# Shaping a nanobody against acyl carrier protein

The nanobody covers a patch of acyl carrier protein from Bacteroidota where a helix meets the neighbouring loops. The helix presents serine, threonine and several hydrophobic side chains, while the loops mix charged, polar and nonpolar ones.

Target sequence: MNEEKLIEIVIEILKNAKKQIPANISMNMDLRNDLGLDSFNLAEMTVRIEDITGIDVFEAGVISTLQDAINRLK

Starting nanobody: QVQLVESGGGSVQAGGSLRLSCAASGNTVSSYSMGWFRQAPGKEREGVAALNPSDGRTYYADSVKGRFTVSLDNAKNTVYLQMNSLKPEDTALYYCAAQGGFFPSGALNPIFYDYWGQGTQVTVSA

The predicted pose of the binder on its target:
Amino acid sequence: MNEEKLIEIVIEILKNAKKQIPANISMNMDLRNDLGLDSFNLAEMTVRIEDITGIDVFEAGVISTLQDAINRLK
Amino acid sequence: QVQLVESGGGSVQAGGSLRLSCAASGNTVSSYSMGWFRQAPGKEREGVAALNPSDGRTYYADSVKGRFTVSLDNAKNTVYLQMNSLKPEDTALYYCAAQGGFFPSGALNPIFYDYWGQGTQVTVSA
């Protein structure tokens, strides 16, 4: 999984939730405060990432940004 | 949809005990997974303890296991954190939080918590 695919996942989740999609998503954006993801959205993101990678990026520690999530996927 | 108010913080000497309370209004605490978090100056907020009311499972950070106990009183709509054998390292602002979407692997991860109290200070002197 790369940054482009992760951003696509976030956009799909926001779109399905009828939420605003920022015009320019960057990897330093905060998942809750900048991207507006709530606990339900984050649970969906976790499932989608795990389906692709086999990795639960939230299991081992605190994640705040998209960059934090991608760092767990290495 | 839920408001959370912590109480019971204060100053105590090392080895002492405190019990924190988290009173909820606007909805029942049994509708949420409930967590306690703490933040010391200059540090990131960390999960301390959590309780899932649907199955009664509890979760604890390794640093507090055996010393802290989370519990629920449905009649008072209140969650408690019993803190025993307190250490100076436990000094922090303690928060109660609730997650609307249940996610077991996120029980101690603050990003999964939608509702937060304002916090209560715990200070442990050597």
């Amino acid at each position: 999984m790369n940054e482009e695919k992760l951003i696509e996942i976030v956009i799909e989740i926001l779109k399905n939730a009828k939420k605003q999609i920022p015009a320019n998503i960057s990897m330093n954006m905060d998942l809750r405060n900048d991207l507006g993801l709530d606990s339900f959205n984050l649970a969906e993101m976790t499932v989608r990432i795990e389906d692709i990678t086999g990795i639960d990026v939230f299991e081992a520690g605190v994640i705040s940004t998209l960059q934090d999530a991608i760092n767990r996927l290495k | 949809q839920v408001q959370l108010v912590e109480s019971g913080g204060g100053s105590v000497q090392a080895g002492g005990s405190l019990r924190l309370s988290c009173a909820a209004s606007g909805n029942t605490v049994s509708s949420y997974s409930m967590g306690w978090f703490r933040q010391a100056p200059g540090k990131e907020r960390e999960g301390v303890a959590a309780l899932n009311p649907s199955d009664g499972r509890t979760y604890y950070a390794d640093s507090v296991k055996g010393r802290f106990t989370v519990s629920l009183d449905n009649a008072k709509n209140t969650v408690y954190l019993q803190m025993n054998s307190l250490k100076p390292e436990d000094t922090a602002l303690y928060y109660c939080a609730a997650q609307g979407g249940f996610f077991p692997s996120g029980a101690l991860n603050p990003i999964f918590y939608d509702y937060w109290g304002q916090g209560t200070q715990v200070t442990v002197s050597a």

All structures and outcomes here come from computational prediction, with nothing measured at the bench. Each variant is built on the running best and compared with it. Residues are numbered sequentially along each chain, without an antibody numbering scheme, and every change is in the nanobody.

## The binder's loops

What happens when I111A, F112L and Y113L trim neighbouring side chains in CDR3, the third binding loop?

Result: Predicted binding is reduced, and the starting design remains the running best. Neither design can be placed reliably on the target, so no contact explains the loss.

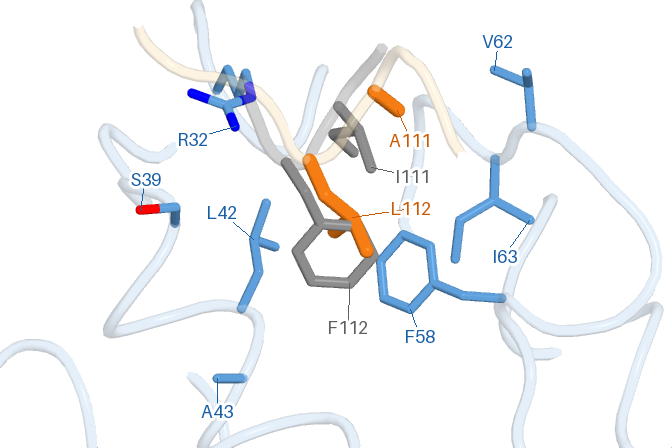
I111A and F112L near target R32, L42 and F58, with old side chains in gray, new ones in orange and target residues in blue. The close-ups each come from a single predicted structure, whose polar contacts are dashed; the text counts only contacts that most of the models share.

What does Y113H do by itself?

Result: Predicted binding is essentially unchanged, and the change is not kept. Histidine offers a smaller, more polar ring, but the binding geometry is uncertain with either residue.

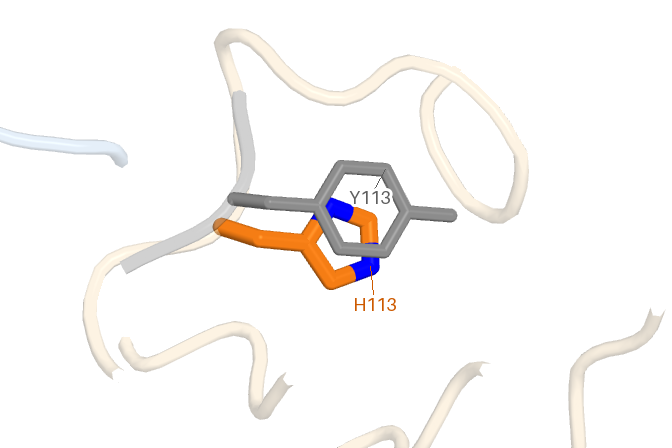
Y113H, with no target residue near enough to be drawn.

How does the binder fare with V29I in CDR1 plus Q99E and F103R in CDR3?

Result: It is a poorer predicted binder, and the starting design stays. The variant adds opposite charges to CDR3 and removes an aromatic ring, but without a dependable model of the complex the cause remains open.

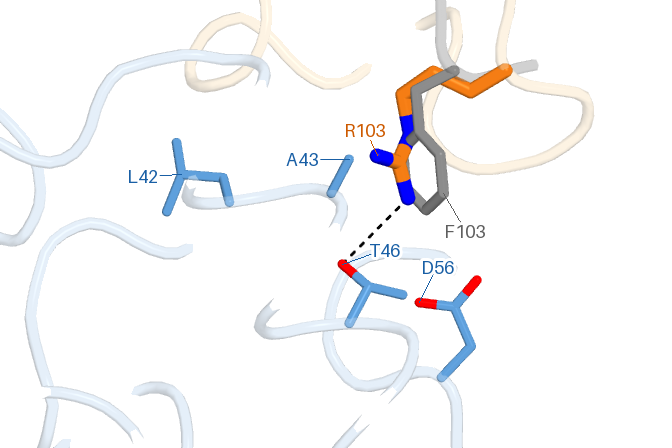
F103R beside target L42, A43, T46 and D56.

What comes of combining G100V, F103Q and I111Y?

Result: The predicted effect is negative, so all are dropped. Valine restricts the backbone, glutamine replaces a hydrophobic ring and tyrosine adds bulk. Placement is still uncertain, and their effects cannot be separated.

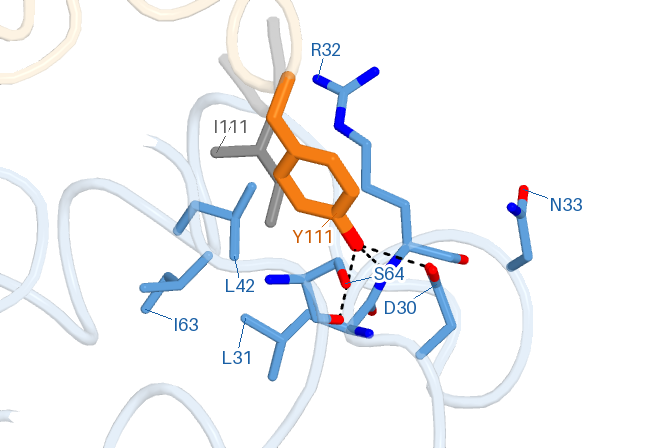
I111Y among target L31, R32, L42, I63 and S64.

Does adding a methyl group through G106A matter?

Result: The predicted effect is about neutral, and glycine stays. Neither version settles into a clear position on the target.

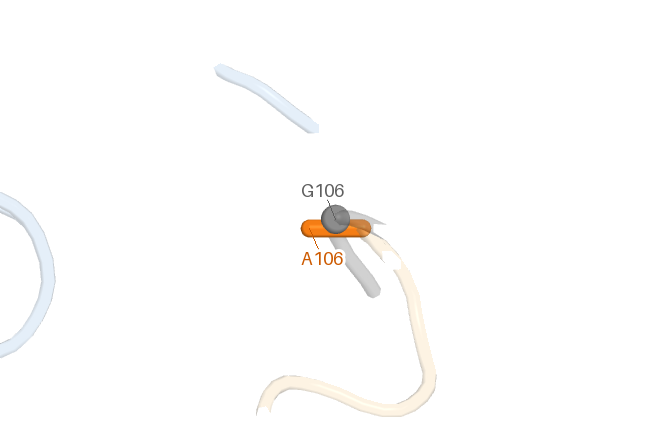
G106A, with no target residue within drawing distance.

What follows when F112G removes an aromatic side chain altogether?

Result: Predicted binding is improved, and this variant becomes the running best. The nanobody now has a well-defined placement, in which G112 only grazes target R32 and S39. Next door, I111 rests against target L31, R32, F58 and S64, and its backbone hydrogen-bonds to that arginine. Since glycine itself contributes so little contact, it may help by letting this version of the loop take a suitable shape.

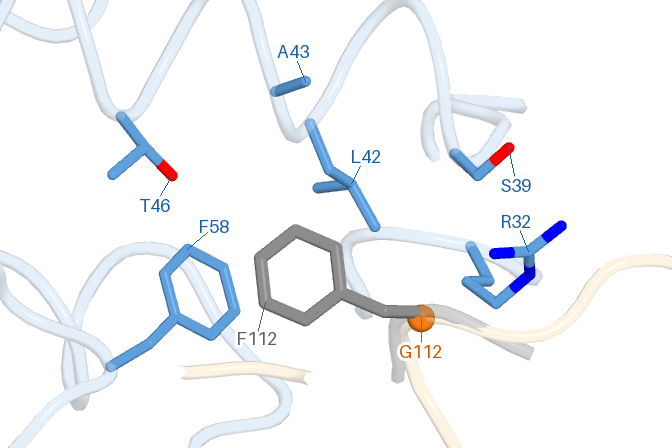
F112G near target R32, S39, L42, A43 and F58.

## CDR3 along the target helix

How do I111T, G112F and Y113H perform together?

Result: They give a predicted loss and are not carried forward. The defined placement disappears, and with it any evidence of the packing made by I111 or the light touches of G112 and Y113 on target R32. Restoring phenylalanine undoes the previous gain and may be responsible, but this variant does not isolate it.

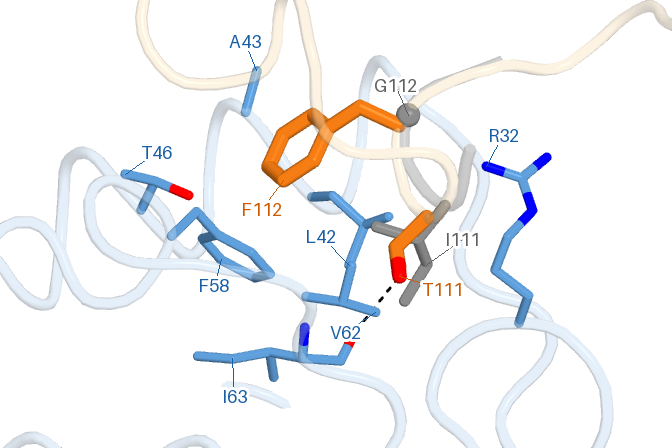
I111T and G112F with target R32, L42, F58 and I63.

What is the effect of putting a ring at position 100 with G100H?

Result: Predicted binding is sharply reduced, and the running best stands. The backbone of G100 hydrogen-bonds to target S39 on the helix, whereas the histidine variant has no reliable fit. With the backbone so near the target, the ring may be hard to accommodate.

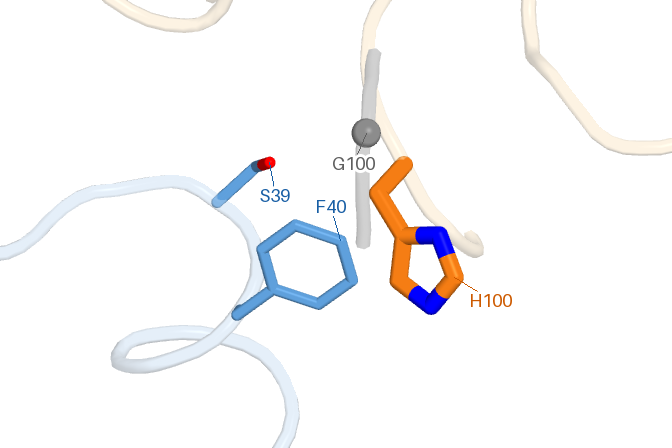
G100H next to target S39 and F40.

Where do Q99S, G101A and G106A take the design?

Result: The variant is a better predicted binder, and all three changes are kept. S99 brushes target S39, as glutamine does before it. A101 retains the backbone hydrogen bond to target S39 and adds packing against that serine and target F40, while A106 makes no consistent contact. Elsewhere, I111 now reaches target L42. A methyl group filling space beside the helix is a plausible contributor, though G101A is not tested alone.

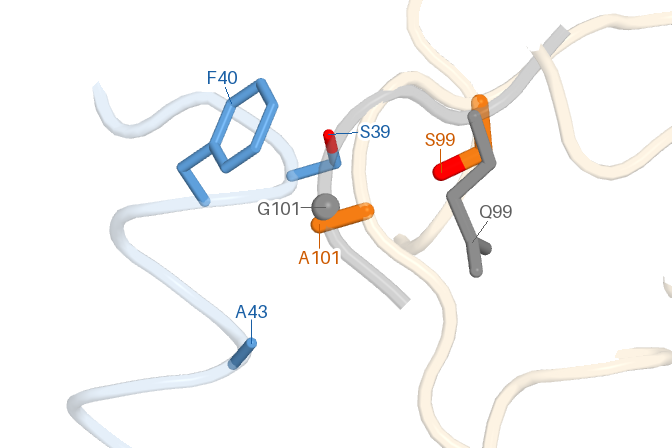
G101A and Q99S beside target S39, F40 and A43.

What if G112K introduces a long, positively charged side chain?

Result: There is a large predicted loss, so G112 stays. Glycine lies at the edge of contact with target R32 and S39, and with lysine the complex is no longer well defined. Repulsion from the arginine is a reasonable inference, as is the cost of bringing a charge near the helix's nonpolar face.

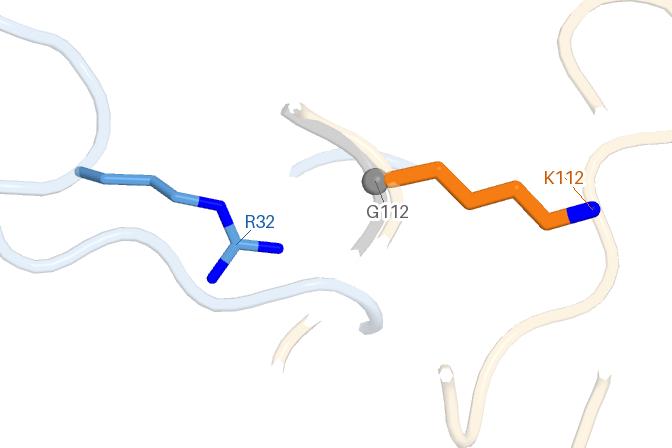
G112K near target R32.

How does F103L, from an aromatic to an aliphatic side chain, turn out?

Result: The predicted effect is positive, and L103 joins the running best. Leucine keeps phenylalanine's contacts with target L42, A43 and F58 and also reaches target S39, although I111 stops packing against target R32. The smaller, branched side chain probably fits more easily while remaining hydrophobic enough for this patch.

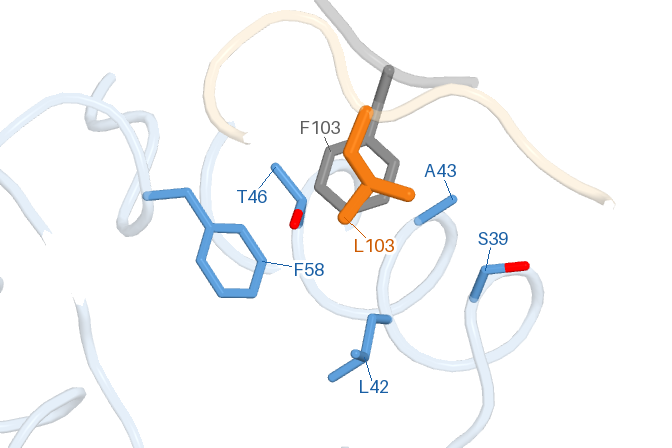
F103L among target S39, L42, A43, T46 and F58.

Does S99N, exchanging a hydroxyl for an amide, make a difference?

Result: The variant is inferior by the computed score, and serine is retained. Both residues make only glancing contact with target S39, so the contacts do not account for the difference.

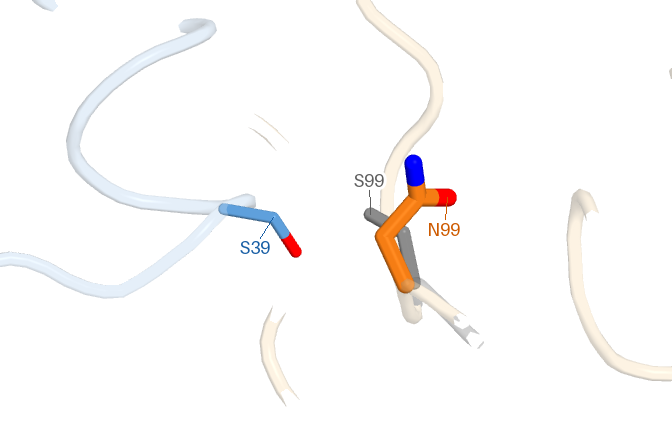
S99N beside target S39.

What does G112F do alone in the present loop?

Result: It brings a predicted gain and is carried forward. Where glycine hardly meets the target, phenylalanine lies against target S39, L42 and A43. L103 gives up those same residues and picks up target T46. N109 gains packing against target F58, and I111 regains it against target R32.

Removing this ring helps in the starting design, yet restoring it helps here. The intervening changes at 99, 101, 103 and 106 evidently alter its setting. One possibility is that positions 103 and 112 compete for the same stretch of helix, and leucine moves aside more readily than phenylalanine.

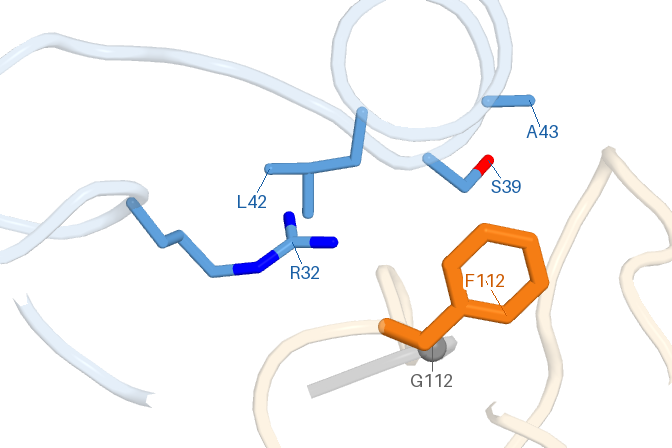
G112F with target R32, S39, L42 and A43.

## Where the target helix meets its loops

What happens when D114F replaces an acid with an aromatic ring?

Result: This is a far poorer predicted binder, and it is discarded. D114 forms a salt bridge with target R32, packs against target S39 and hydrogen-bonds to both the side chain and backbone of that serine. Phenylalanine can supply neither the charge nor the hydrogen bonds, which likely explains why the variant has no dependable placement.

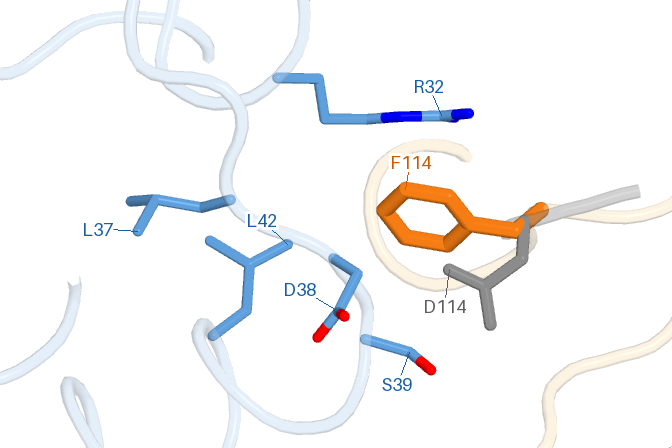
D114F near target R32, D38, S39 and L42.

How does the combination of G100N, I111T and Y113H fare?

Result: It is superior by the computed score and becomes the running best. G100 by this stage only skims target S39 and F40, whereas N100 makes a backbone hydrogen bond to the serine and packs against the phenylalanine. T111 gives up isoleucine's broad packing but keeps the backbone bond to target R32, and its hydroxyl bonds to the backbone of target I63. H113, like tyrosine, scarcely touches target R32, and F112 extends its packing to target F58.

No single change can take the credit. T111, F112 and H113 also occur together in an earlier predicted loss, so their value appears to depend on the rest of the loop. Position 100 can evidently hold a side chain in this setting, perhaps because asparagine is more compact than histidine.

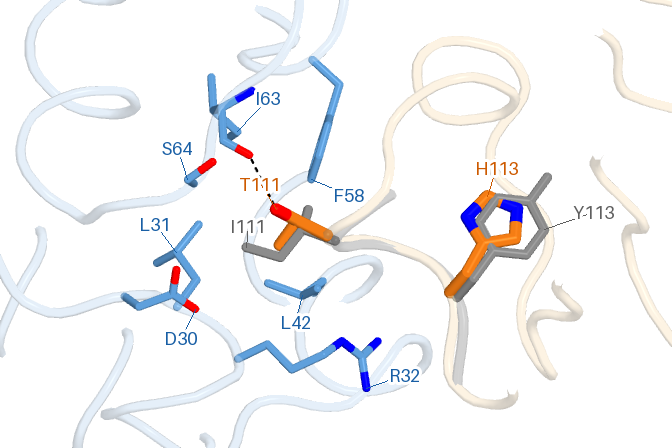
I111T and Y113H with target L31, R32, F58, I63 and S64.

What does D114H, with its polar ring, do?

Result: The predicted effect is strongly negative, and aspartate stays. The contacts of D114 with target R32 and S39 give way to an uncertain complex. Histidine can form hydrogen bonds, but it is bulkier and lacks the negative charge, which suggests that polarity alone is not enough here.

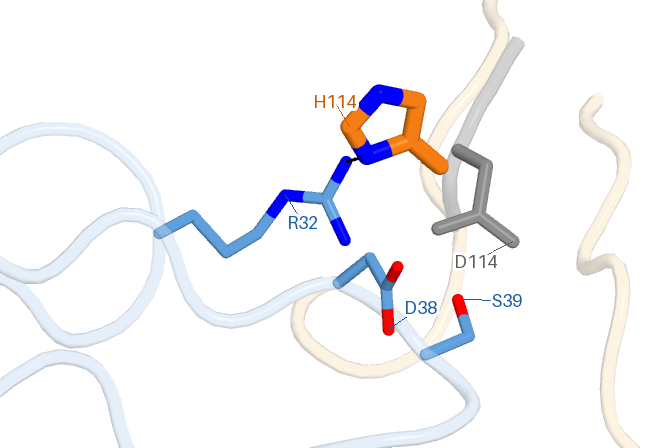
D114H beside target R32, D38 and S39.

What comes of R57K in CDR2 together with N109Y and T111E?

Result: Predicted binding is greatly reduced, and none is kept. In the running best, R57 has no lasting target contact, N109 lies against target F58 and V62, and T111 hydrogen-bonds to target R32 and I63. The variant cannot be placed with confidence. Tyrosine may crowd the target loop, or glutamate may be too long and charged to replace threonine, but neither idea is tested separately.

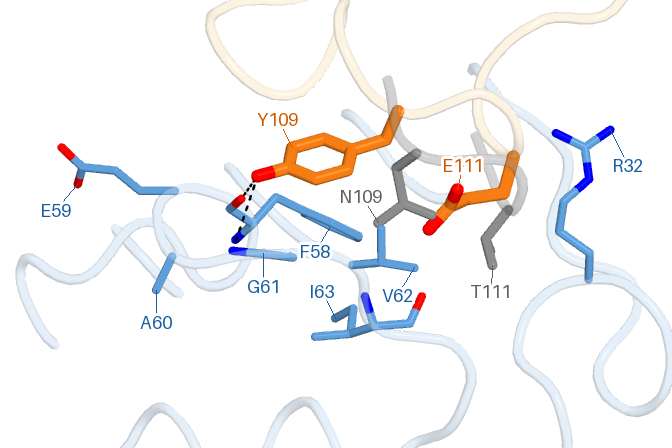
N109Y and T111E near target R32, F58, E59, V62 and I63.

How does the design respond to A106F, H113D and D114G?

Result: The predicted loss is large, leaving the running best as it is. Before the changes, A106 has come to rest against target F58, H113 lightly touches target R32, and D114 engages target R32 and S39. Afterwards there is no trustworthy arrangement to inspect. Losing D114 is a likely cause given the other substitutions there, and an aspartate next door does not rescue this variant. Bulk at 106 may also contribute.

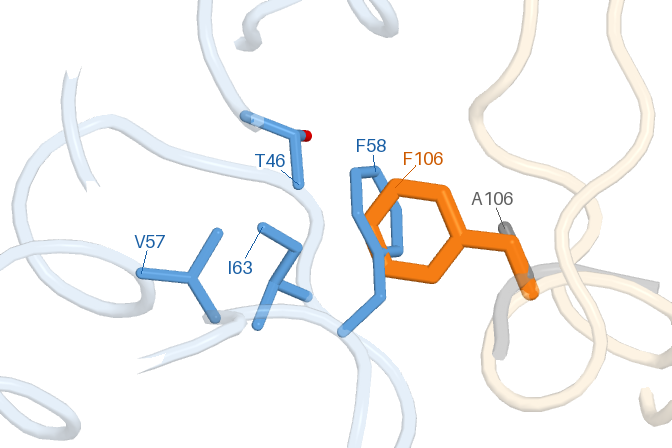
A106F, with the variant laid onto the earlier design's pose, near target T46, V57, F58 and I63.

## The whole interface

The overall best design is the variant that adds G100N, I111T and Y113H. It also carries Q99S, G101A, F103L and G106A, with position 112 back at its original phenylalanine. It is a far better predicted binder than the start, with a confidently modelled interface formed by CDR3.

Final sequence: QVQLVESGGGSVQAGGSLRLSCAASGNTVSSYSMGWFRQAPGKEREGVAALNPSDGRTYYADSVKGRFTVSLDNAKNTVYLQMNSLKPEDTALYYCAASNAFLPSAALNPTFHDYWGQGTQVTVSA

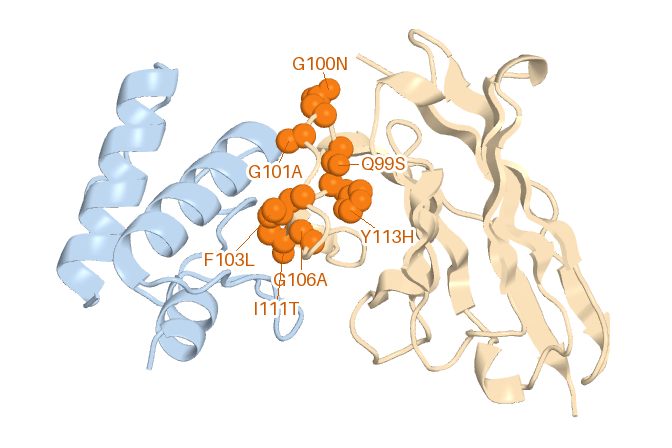
The whole final complex, with the target in pale blue, the binder in pale orange and side chains that differ from the start as orange spheres.

The predictions most clearly favor aspartate at binder position 114, where a short, negatively charged side chain pairs with target R32 and hydrogen-bonds to target S39. Beside this anchor they favor hydrophobic cover, with F112 over target L42, A43 and F58, and the smaller L103 against target T46 and F58. The ring at 112 is favored only when the surrounding loop suits it.

Compact residues complete the preferred interface, although their individual contributions are less certain. N100 and A101 offer backbone hydrogen bonds to target S39 while packing against target F40, and T111 links target R32 and I63. S105 hydrogen-bonds to target D56 and joins A106 and N109 around target F58, while N109 and P110 cover target V62.

The predictions argue against replacing D114, and against lysine at 112, histidine at 100 or asparagine at 99. More tentatively, because the evidence comes from combined changes, they favor keeping 103 nonpolar, avoiding large rings at 106 and 109, and leaving 111 uncharged.